# Supplementary Note: Sequence Changes in a Nanobody Modelled Against a Bacterial Cupin-Domain Protein

The target is a bacterial (S)-ureidoglycine aminohydrolase cupin domain-containing protein, and the binder is a nanobody. Structures and outcomes alike are computed, not measured: the effect of each sequence change is inferred from a structure prediction model's own judgement of the interface. Whether any of these designs binds in reality is unknown.

Target sequence: MPPPPIVVSRIETTELAAAPITPGWIVAGAPVARAAELSRSADGTAVSLVWDCTAGTFDWHFGVDETVHILDGEVEVSCAGVAPRRLRPGDVALFRAGTTARWHVPRYVRKLAFCRHALPQPMGFVLRAVNRLKGLVRGNPAGMPTPQRG

Starting design: QVQLVETGGGLVQAGGSLRLSCAASGSTFLINIMGWFRQAPGKEREFVATIPVRSGPPYYADSVKGRFTISRDNGKNMVYLQMHSLKPEDTAIYYCAAAGFGFGLSESFFDYWGQGTQVTVSS

Co-folded model of the target and the binder:
Amino acid sequence: MPPPPIVVSRIETTELAAAPITPGWIVAGAPVARAAELSRSADGTAVSLVWDCTAGTFDWHFGVDETVHILDGEVEVSCAGVAPRRLRPGDVALFRAGTTARWHVPRYVRKLAFCRHALPQPMGFVLRAVNRLKGLVRGNPAGMPTPQRG
Amino acid sequence: QVQLVETGGGLVQAGGSLRLSCAASGSTFLINIMGWFRQAPGKEREFVATIPVRSGPPYYADSVKGRFTISRDNGKNMVYLQMHSLKPEDTAIYYCAAAGFGFGLSESFFDYWGQGTQVTVSS
């Protein structure tokens, strides 16, 4: 059966299920996490989800690119070579596949997240090489629309 | 889009060893984490072990730590569960599972499942 063309969710009424953090990733406290998937692309390469978590500190090992939009509460994030940053409602952050990031949740945090599989490195190199060859005339291709304000 | 097939189950005496294998096929680039769950007769399915495909350490349920080892062979899209010092309470159907995104250890976050392989440990 074909998937519906439009998938709609309301975050405030979405039921979250227990999503236990791998205990070996927990550094301090007893954080309790919950999640719900909101949507998934037909080819399975991308998902959107809502997630929340109580106080604790843990190291998250990102296997996919994850863009995070903080909805409520706050979290301090850091990784090797990056100074700690506090994220508050409205902040957006990308965690790239292969990153281990420390998350410190002082009380509570809720996020909307978009996750996608990164291309395997050989495929990514091939696609970039092809695009560079097409772009020998530098600049935007003729007829490509500019993004409208969001 | 991803198929998982387990092999290696069987009957073994208590104290013995067994190695389970899981072959992944199809769109295997969609797999972020693989693992094993098991279901004993009359019980709910429970987590046994996981291993991230990209980076990060394996993780084990307390009941199997020190006795079971999960490992991968990326060239063959294979995951293994080496079981030692088997006990009658390890008797179960063992399921290979994989998650594209893996938000938690709950089975509800694993997208792909094998049909299972029976392990029976006699006393």
């Amino acid at each position: 059966m074909p998937p519906p063309p439009i998938v709609v969710s309301r975050i405030e009424t979405t039921e979250l299920a227990a999503a236990p953090i791998t205990p070996g990733w927990i550094v301090a406290g007893a954080p309790v996490a919950r999640a719900a998937e909101l949507s998934r692309s037909a080819d399975g390469t991308a998902v959107s989800l809502v997630w929340d978590c109580t106080a604790g500190t843990f190291d998250w090992h990102f296997g996919v690119d994850e863009t995070v939009h903080i909805l409520d509460g706050e979290v301090e994030v850091s990784c090797a070579g990056v100074a700690p940053r506090r994220l508050r409602p409205g902040d957006v952050a990308l965690f790239r596949a292969g990153t281990t990031a420390r998350w410190h949740v002082p009380r509570y945090v809720r996020k909307l997240a978009f996750c996608r599989h990164a291309l395997p490195q050989p495929m990514g190199f091939v696609l970039r090489a092809v695009n560079r060859l097409k772009g020998l005339v530098r600049g935007n291709p003729a007829g490509m629309p500019t993004p409208q304000r969001g | 889009q991803v198929q998982l097939v387990e092999t290696g189950g069987g009957l073994v005496q208590a104290g013995g060893s067994l190695r389970l294998s899981c072959a992944a096929s199809g769109s295997t680039f969609l797999i972020n984490i693989m693992g094993w769950f098991r279901q004993a007769p009359g019980k709910e399915r429970e987590f046994v072990a996981t291993i991230p495909v990209r980076s990060g350490p394996p993780y084990y349920a307390d009941s199997v730590k020190g006795r079971f080892t999960i490992s991968r062979d990326n060239g063959k899209n294979m995951v293994y569960l080496q079981m030692h010092s088997l006990k009658p309470e390890d008797t179960a159907i063992y399921y290979c599972a994989a998650a594209g995104f893996g938000f938690g250890l709950s089975e509800s976050f694993f997208d792909y499942w094998g049909q299972g392989t029976q392990v029976t440990v006699s006393s």

Residues are numbered sequentially along each chain as shown.

In the starting model, CDR3 does most of the work. Binder Phe101 packs against a broad patch of the target, including Arg40, Val47, Cys115 and His117, while Phe103 rests on Val47 and Leu49. Binder Phe109 covers the small target residues Ala19 and Ala35, and Asp111 forms a salt bridge with Arg40, although target Glu37 is a like charge nearby. The backbones of Gly100 and Leu105 hydrogen-bond to His117 and Pro20. At the edges, CDR1 places Leu30 on Thr45 and His117, and CDR2 places Arg54 on Gly63, Pro57 on His61, and Tyr59 on Thr22 and Pro23. This design is the first baseline.

## 1. L30M, G56H and D111S

Against the baseline, the L30M, G56H, D111S candidate is predicted to lose on affinity by a wide margin, so the baseline stands. Met30 keeps its backbone hydrogen bond to target His117 but packs on Gly44 and Thr45 instead of Thr45 and His117. His56 gains a hydrogen bond and packing at His61, where Gly56 made only slight contact. Ser111 just grazes Arg40. A likely contributor is the loss of the negative charge that paired with Arg40, though the three substitutions are not separated.

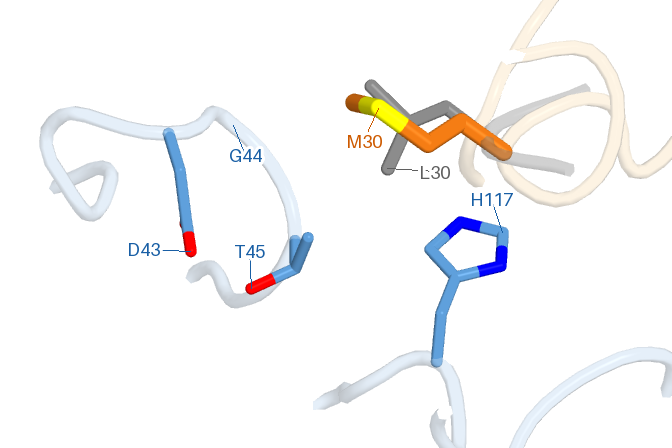
Close-up of L30M, with the old side chain in gray, the new one in orange and target residues Asp43, Gly44, Thr45 and His117 in blue. Each close-up shows one of several predicted models, with close polar atoms joined by dashes; the text counts only contacts that most of the models share.

## 2. R54P, F103M and D111N

The binder with R54P, F103M and D111N is expected to bind the target far less avidly than the baseline, which is kept. Arg54 packs on target Gly63; Pro54 has no steady contact. Met103 still packs on Leu49 but no longer on Val47. Asn111 hydrogen-bonds to Arg40 in place of the salt bridge, and the backbone bond from Leu105 to Pro20 disappears. One plausible reason is that a neutral side chain answers Arg40's positive charge less well than Asp111 does, but the candidate cannot apportion the loss.

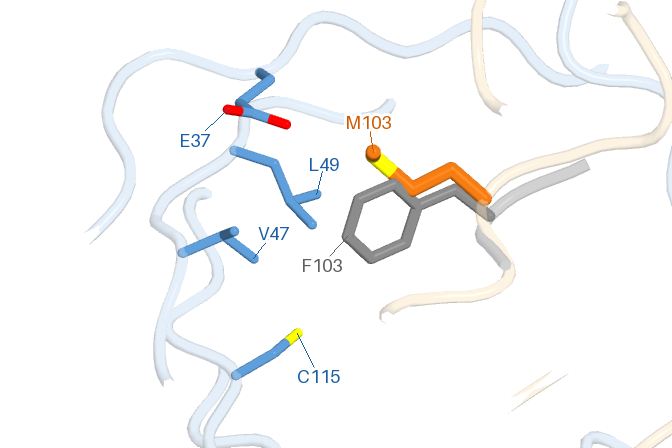
Close-up of F103M with target residues Glu37, Val47, Leu49 and Cys115.

## 3. F29Y, F101I and S106A

Within the binder, the F29Y, F101I and S106A changes together are predicted to decrease affinity for the target greatly, and the baseline is unchanged. Tyr29 touches Thr45 and His117 as lightly as Phe29 does, and Ala106 gives up slight contacts with Ala18 and Pro20. The bigger shift is at position 101: Ile101 keeps Val47, Val64, Cys115 and His117 but loses Arg40, Ala46 and Arg116. The smaller, non-aromatic side chain probably covers too little of this patch. Contacts made by Phe103, Leu105 and Phe109 also thin out.

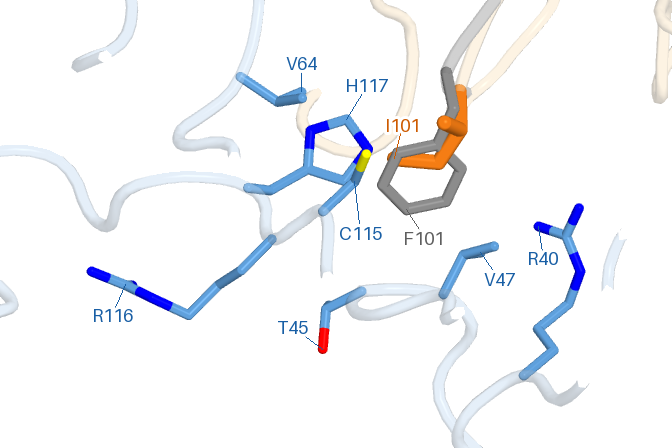
Close-up of F101I with target residues Arg40, Thr45, Val47, Val64, Cys115, Arg116 and His117.

## 4. N32F, I33G and G100L

Think of N32F, I33G and G100L together as a large predicted downgrade to binding; none is carried forward. Asn32 packs on target Gly63, whereas Phe32 finds no steady contact. Residue 33 touches nothing before or after. Leu100 adds packing on Gly44 and keeps the backbone hydrogen bond to His117. Elsewhere, Leu30 loses its own backbone bond to His117, and Phe101 loses Arg40 and Arg116. The bulky Phe32 may disturb its surroundings, but the contacts do not show which substitution is responsible.

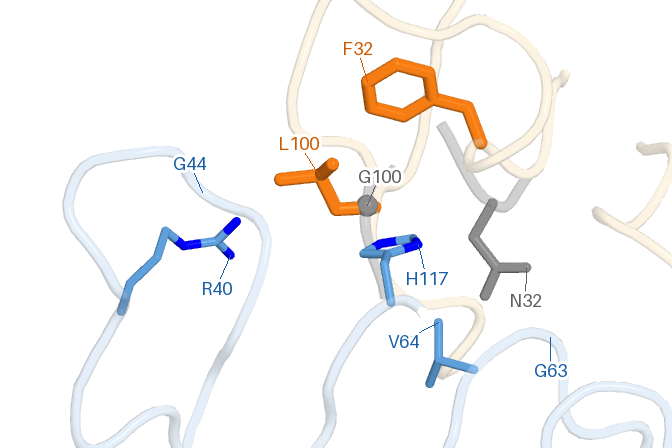
Close-up of G100L and N32F with target residues Arg40, Gly44, Gly63, Val64 and His117.

## 5. G100R, F103S and L105A

Against the baseline, the G100R, F103S, L105A candidate is predicted to lose heavily on affinity, and the baseline remains. Arg100 keeps the backbone hydrogen bond to His117 but brings a positive charge close to target Arg40. Ser103 packs on Trp25 and Trp60 rather than Val47 and Leu49. Ala105 loses the backbone bond to Pro20 and nearly all contact with Thr22. Like charges at Arg40 and the loss of greasy surface at 103 and 105 all plausibly contribute, in unknown shares.

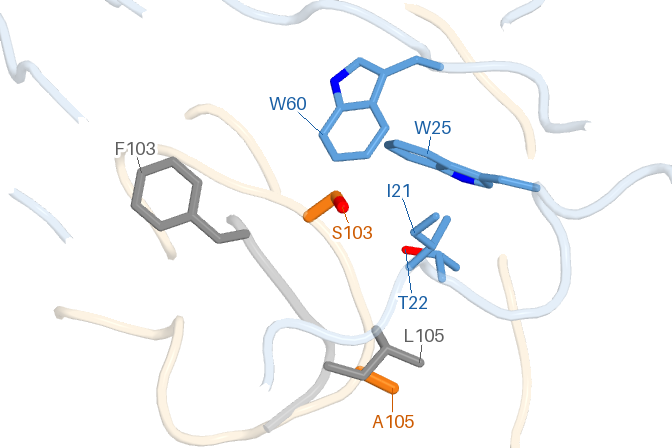
Close-up of F103S and L105A, the old binder laid onto the new pose, with target residues Ile21, Thr22, Trp25 and Trp60.

## 6. F29W, Y59W and S106R

The binder with F29W, Y59W and S106R should, by prediction, bind the target about as avidly as the baseline, which is retained. Trp29 packs on target Pro120 and gains a backbone hydrogen bond to His117, where Phe29 made only slight contact. Trp59 packs on Thr22 and Pro23 just as Tyr59 does. Arg106 packs on Ala17 and hydrogen-bonds to the backbone of Ala18. These added contacts bring no predicted gain, and the model does not show why.

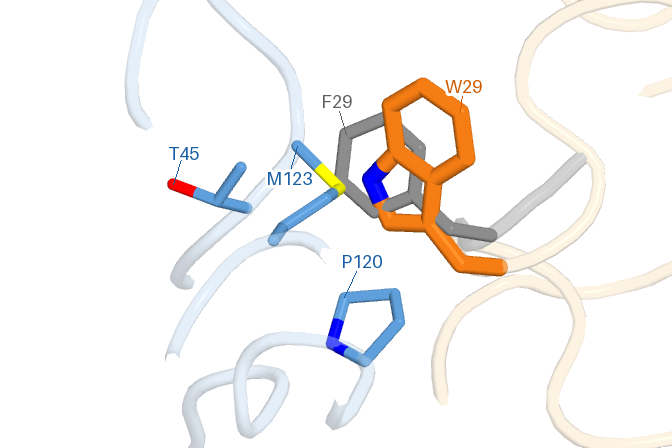
Close-up of F29W with target residues Thr45, Pro120 and Met123.

## 7. L30S, L105W and S106Y

Within the binder, the L30S, L105W and S106Y changes together are predicted to decrease affinity for the target clearly, leaving the baseline in place. Ser30 keeps the backbone hydrogen bond to His117 but loses its packing on Thr45 and His117, as expected for a small polar side chain. Trp105 packs on Pro20 and Pro23, but the backbone bond to Pro20 is gone. Tyr106 packs on Ala18 and Pro20. The new aromatic contacts evidently do not compensate, though the individual effects remain unresolved.

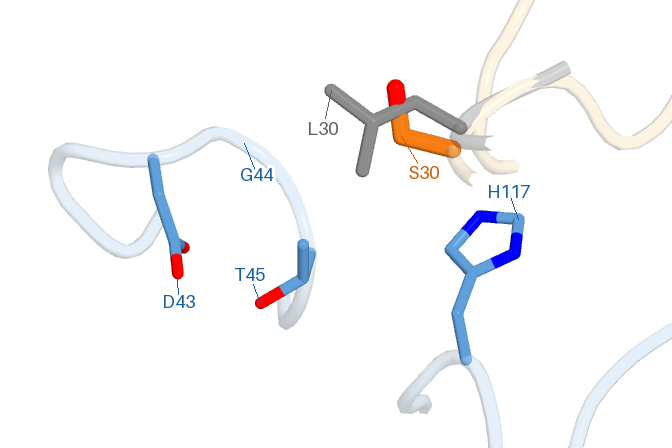
Close-up of L30S with target residues Asp43, Gly44, Thr45 and His117.

## 8. M34V, G100L and G102D

Think of M34V, G100L and G102D together as a predicted upgrade to binding; all three enter the new baseline. Residue 34 makes no steady contact before or after. Leu100 packs on target Gly44 while keeping the backbone hydrogen bond to His117, and Asp102 packs on Trp60, which Gly102 hardly reaches. Phe101 also gains Gly44 and Thr45, though it gives up Arg116. The extra greasy surface of Leu100 plausibly helps, but the same substitution also appears in the losing candidate with N32F and I33G, so its own effect is unproven.

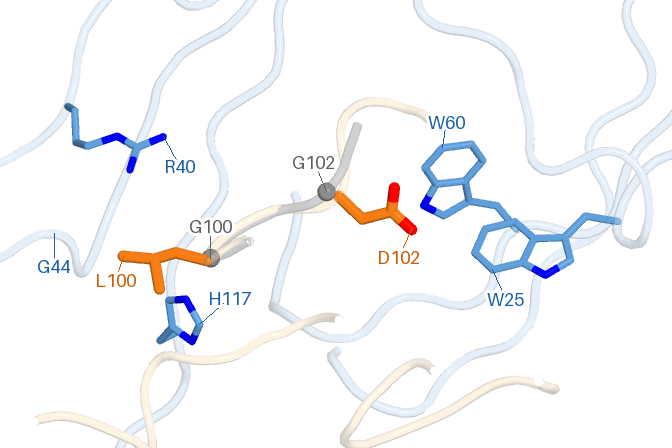
Close-up of G100L and G102D with target residues Trp25, Arg40, Gly44, Trp60 and His117.

## 9. F29R, R54Y and L100N

Against the baseline, the F29R, R54Y, L100N candidate is predicted to lose plainly on affinity, so the baseline holds. Phe29 packs on target Pro120, while Arg29 makes only slight contacts. Arg54 packs on Gly63 and hydrogen-bonds to its backbone; Tyr54 only brushes it. Asn100 keeps the backbone bond to His117 and exchanges packing on Gly44 for a hydrogen bond to that residue's backbone. The weakened contacts at 29 and 54 fit the outcome, without showing which matters more.

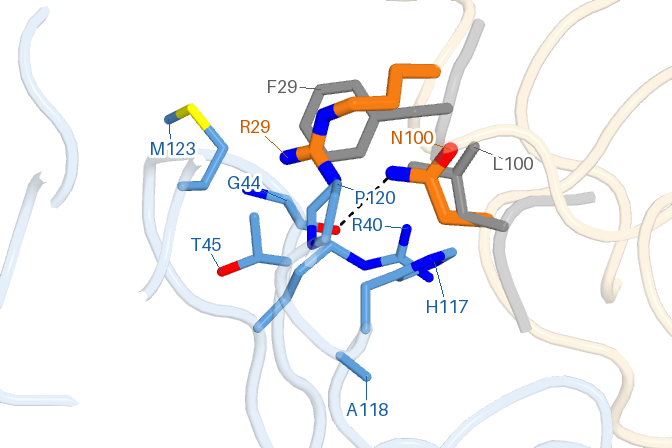
Close-up of L100N and F29R with target residues Arg40, Gly44, Thr45, His117, Ala118, Pro120 and Met123.

## 10. P57Q, S106M and D111Q

The binder with P57Q, S106M and D111Q is expected to bind the target far less avidly than the baseline, which carries on unchanged. In the baseline, Pro57 packs on target His61, Ser106 lightly touches Ala18 and Pro20, and Asp111 holds its salt bridge with Arg40. The candidate's placement on the target is too uncertain for its new contacts to be read. Gln111 cannot supply the negative charge that Asp111 offers Arg40, which may contribute, but the model cannot confirm it.

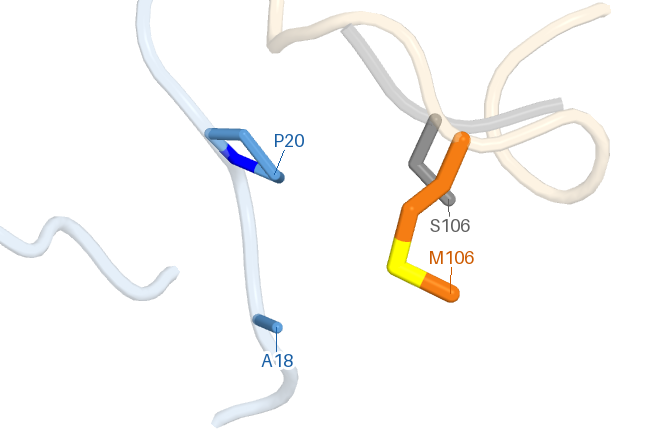
Close-up of S106M with target residues Ala18 and Pro20.

## 11. P52L, F103M and S108K

Within the binder, the P52L, F103M and S108K changes together are predicted to increase affinity for the target, and all three join the baseline. Leu52 packs on target Trp25 and His61, where Pro52 makes only slight contact with Trp25. Lys108 packs on Ala17, which Ser108 does not reach. Met103 keeps Glu37 and Leu49 but drops Val47. The new contacts at 52 and 108 are a reasonable source of the gain. F103M also occurs in a losing candidate, so it earns no separate credit.

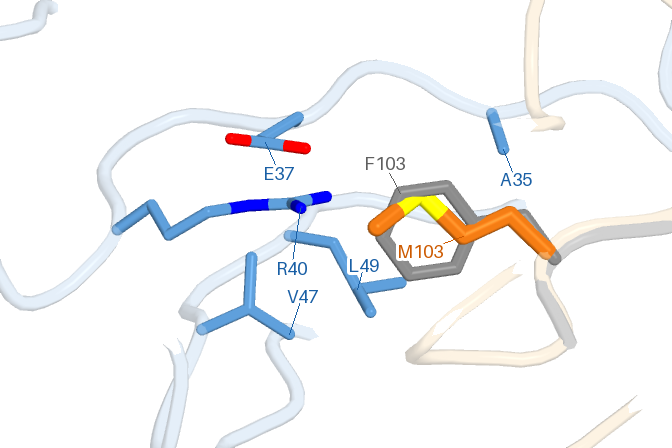
Close-up of F103M with target residues Ala35, Glu37, Arg40, Val47 and Leu49.

## 12. P57A, L105T and E107P

Think of P57A, L105T and E107P together as a further predicted upgrade to binding; all three are carried forward. Ala57 gives up the packing on target His61. Thr105 keeps the backbone hydrogen bond to Pro20 and adds packing on Thr22. Residue 107 has no steady contact in either form. Nearby, Arg54 moves its packing from Gly63 to Gly98, and Tyr59 exchanges Pro23 for Trp25. Thr105 offers the clearest local gain, but the contacts do not fully explain the improvement.

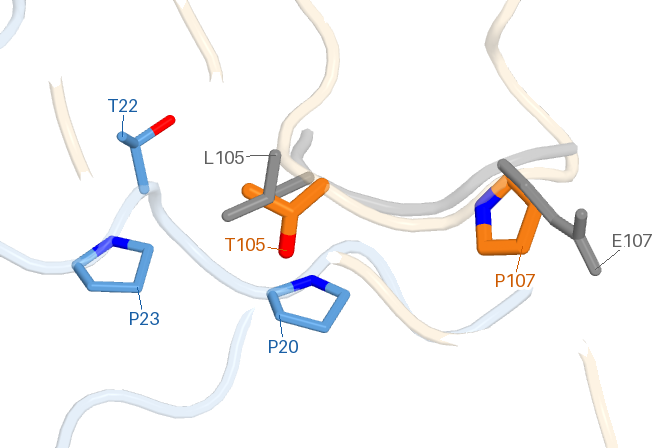
Close-up of L105T and E107P with target residues Pro20, Thr22 and Pro23.

## 13. G26N, R54K and S106Y

Against the baseline, the G26N, R54K, S106Y candidate is predicted to lose on affinity by a large margin, and the baseline stays. Residue 26 lacks steady contact before and after. Arg54 packs on target Ala97 and Gly98; Lys54 has the same charge but no steady contact, which suggests that charge alone does not suffice here. Tyr106 packs on Ala18 and Pro20, with no sign of an overall benefit. The loss at 54 is the most visible change, though not an isolated cause.

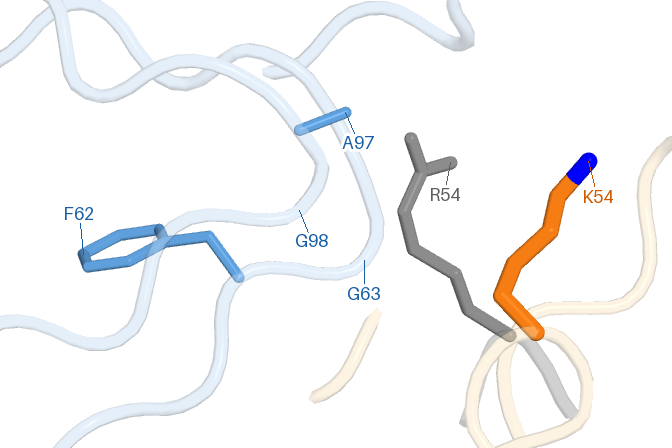
Close-up of R54K with target residues Phe62, Gly63, Ala97 and Gly98.

## 14. G26T, D102W and F109L

The binder with G26T, D102W and F109L is expected to bind the target far less avidly than the baseline, which is kept. Thr26 makes no steady contact. Trp102 packs on target Ala35, Glu37 and Leu49, while Leu109 keeps Ala19 but loses Ala35. The whole pose shifts: Met103 gains Trp25 and Trp60, but Leu30 loses Thr45, Arg54 loses Gly98 and Tyr59 loses Trp25. The bulk of Trp102 may force this rearrangement, though F109L could also contribute.

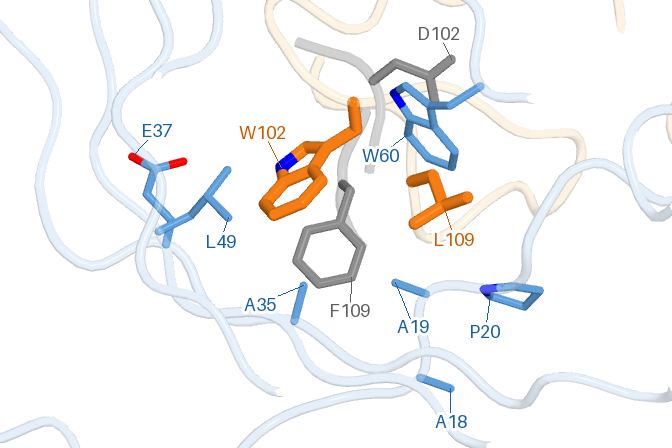
Close-up of F109L and D102W with target residues Ala18, Ala19, Pro20, Ala35, Glu37, Leu49 and Trp60.

## 15. N32D, L52I and F109Y

Within the binder, the N32D, L52I and F109Y changes together are predicted to decrease affinity for the target greatly, so none is adopted. Asp32 packs on target Gly63, which Asn32 barely touches, and Ile52 keeps Leu52's packing on Trp25 and His61. Tyr109 still packs on Ala19 but replaces packing on Ala35 with hydrogen bonds to the backbones of Ala17 and Ala35. A polar group may suit this greasy spot poorly, yet the contacts alone do not account for so large a loss.

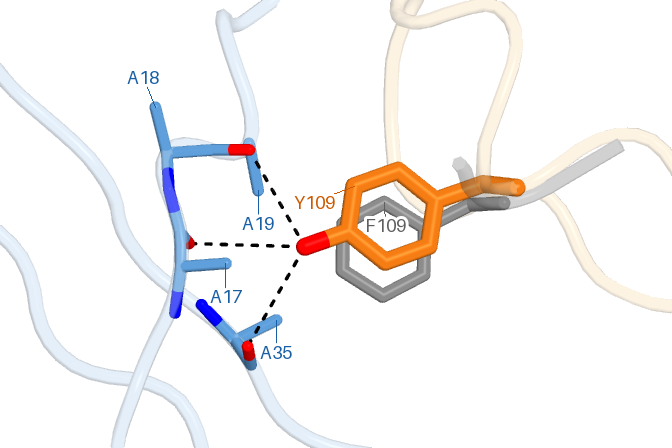
Close-up of F109Y with target residues Ala17, Ala18, Ala19 and Ala35.

## The final design

The best design overall is the baseline reached with P57A, L105T and E107P, which also carries M34V, P52L, G100L, G102D, F103M and S108K. It is predicted to bind far better than the starting design, with a confidently modelled interface.

Final design: QVQLVETGGGLVQAGGSLRLSCAASGSTFLINIVGWFRQAPGKEREFVATILVRSGAPYYADSVKGRFTISRDNGKNMVYLQMHSLKPEDTAIYYCAAALFDMGTSPKFFDYWGQGTQVTVSS

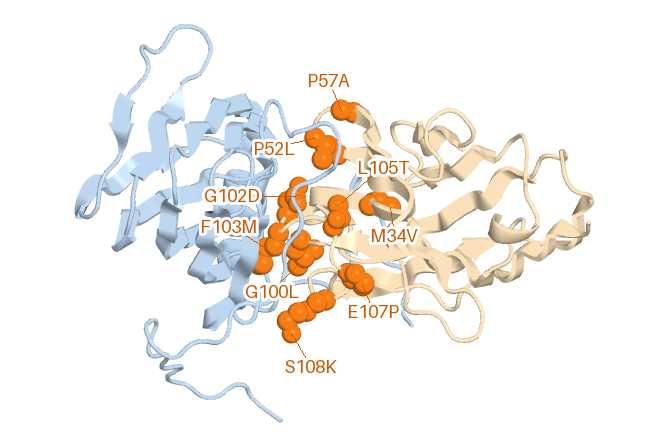
The whole final complex, with the target in pale blue, the binder in pale orange and the side chains that differ from the start shown as orange spheres.

## What this target wants from a binder

The predictions favor a greasy CDR3 anchored by charge. Binder Phe101 sits at the center, covering target residues from Arg40 to His117; a large aromatic side chain is favored there, and the smaller isoleucine appears in a losing candidate. Phe109 suits the small Ala19 and Ala35, with leucine and tyrosine both appearing only in losing candidates. Position 103 wants a greasy side chain over Val47 and Leu49: phenylalanine and methionine both occur in strong designs, while serine does not.

Asp111 is best left alone. Serine, asparagine and glutamine all coincide with large predicted losses, consistent with a need for negative charge opposite Arg40. For the same reason, positive charge at position 100 looks unwise; leucine there can pack on Gly44, though its record is mixed. At 105, threonine combines packing on Thr22 with the backbone bond to Pro20, whereas alanine and tryptophan lose that bond.

Around this core, the predictions favor leucine at 30 for Thr45 and His117, arginine at 54 near Gly63, Ala97 and Gly98, and leucine at 52 against Trp25 and His61. Proline, tyrosine and lysine at 54 all accompany losses. Lysine at 108 can reach Ala17, but it is tried only once. Extra bulk at 106 gains contacts without a predicted benefit, and a tryptophan at 102 accompanies a shifted pose.

Because substitutions are always tested in groups, these are preferences rather than proven single effects. More contacts do not reliably mean a better design; the predictions favor keeping the core intact and adding contacts around it.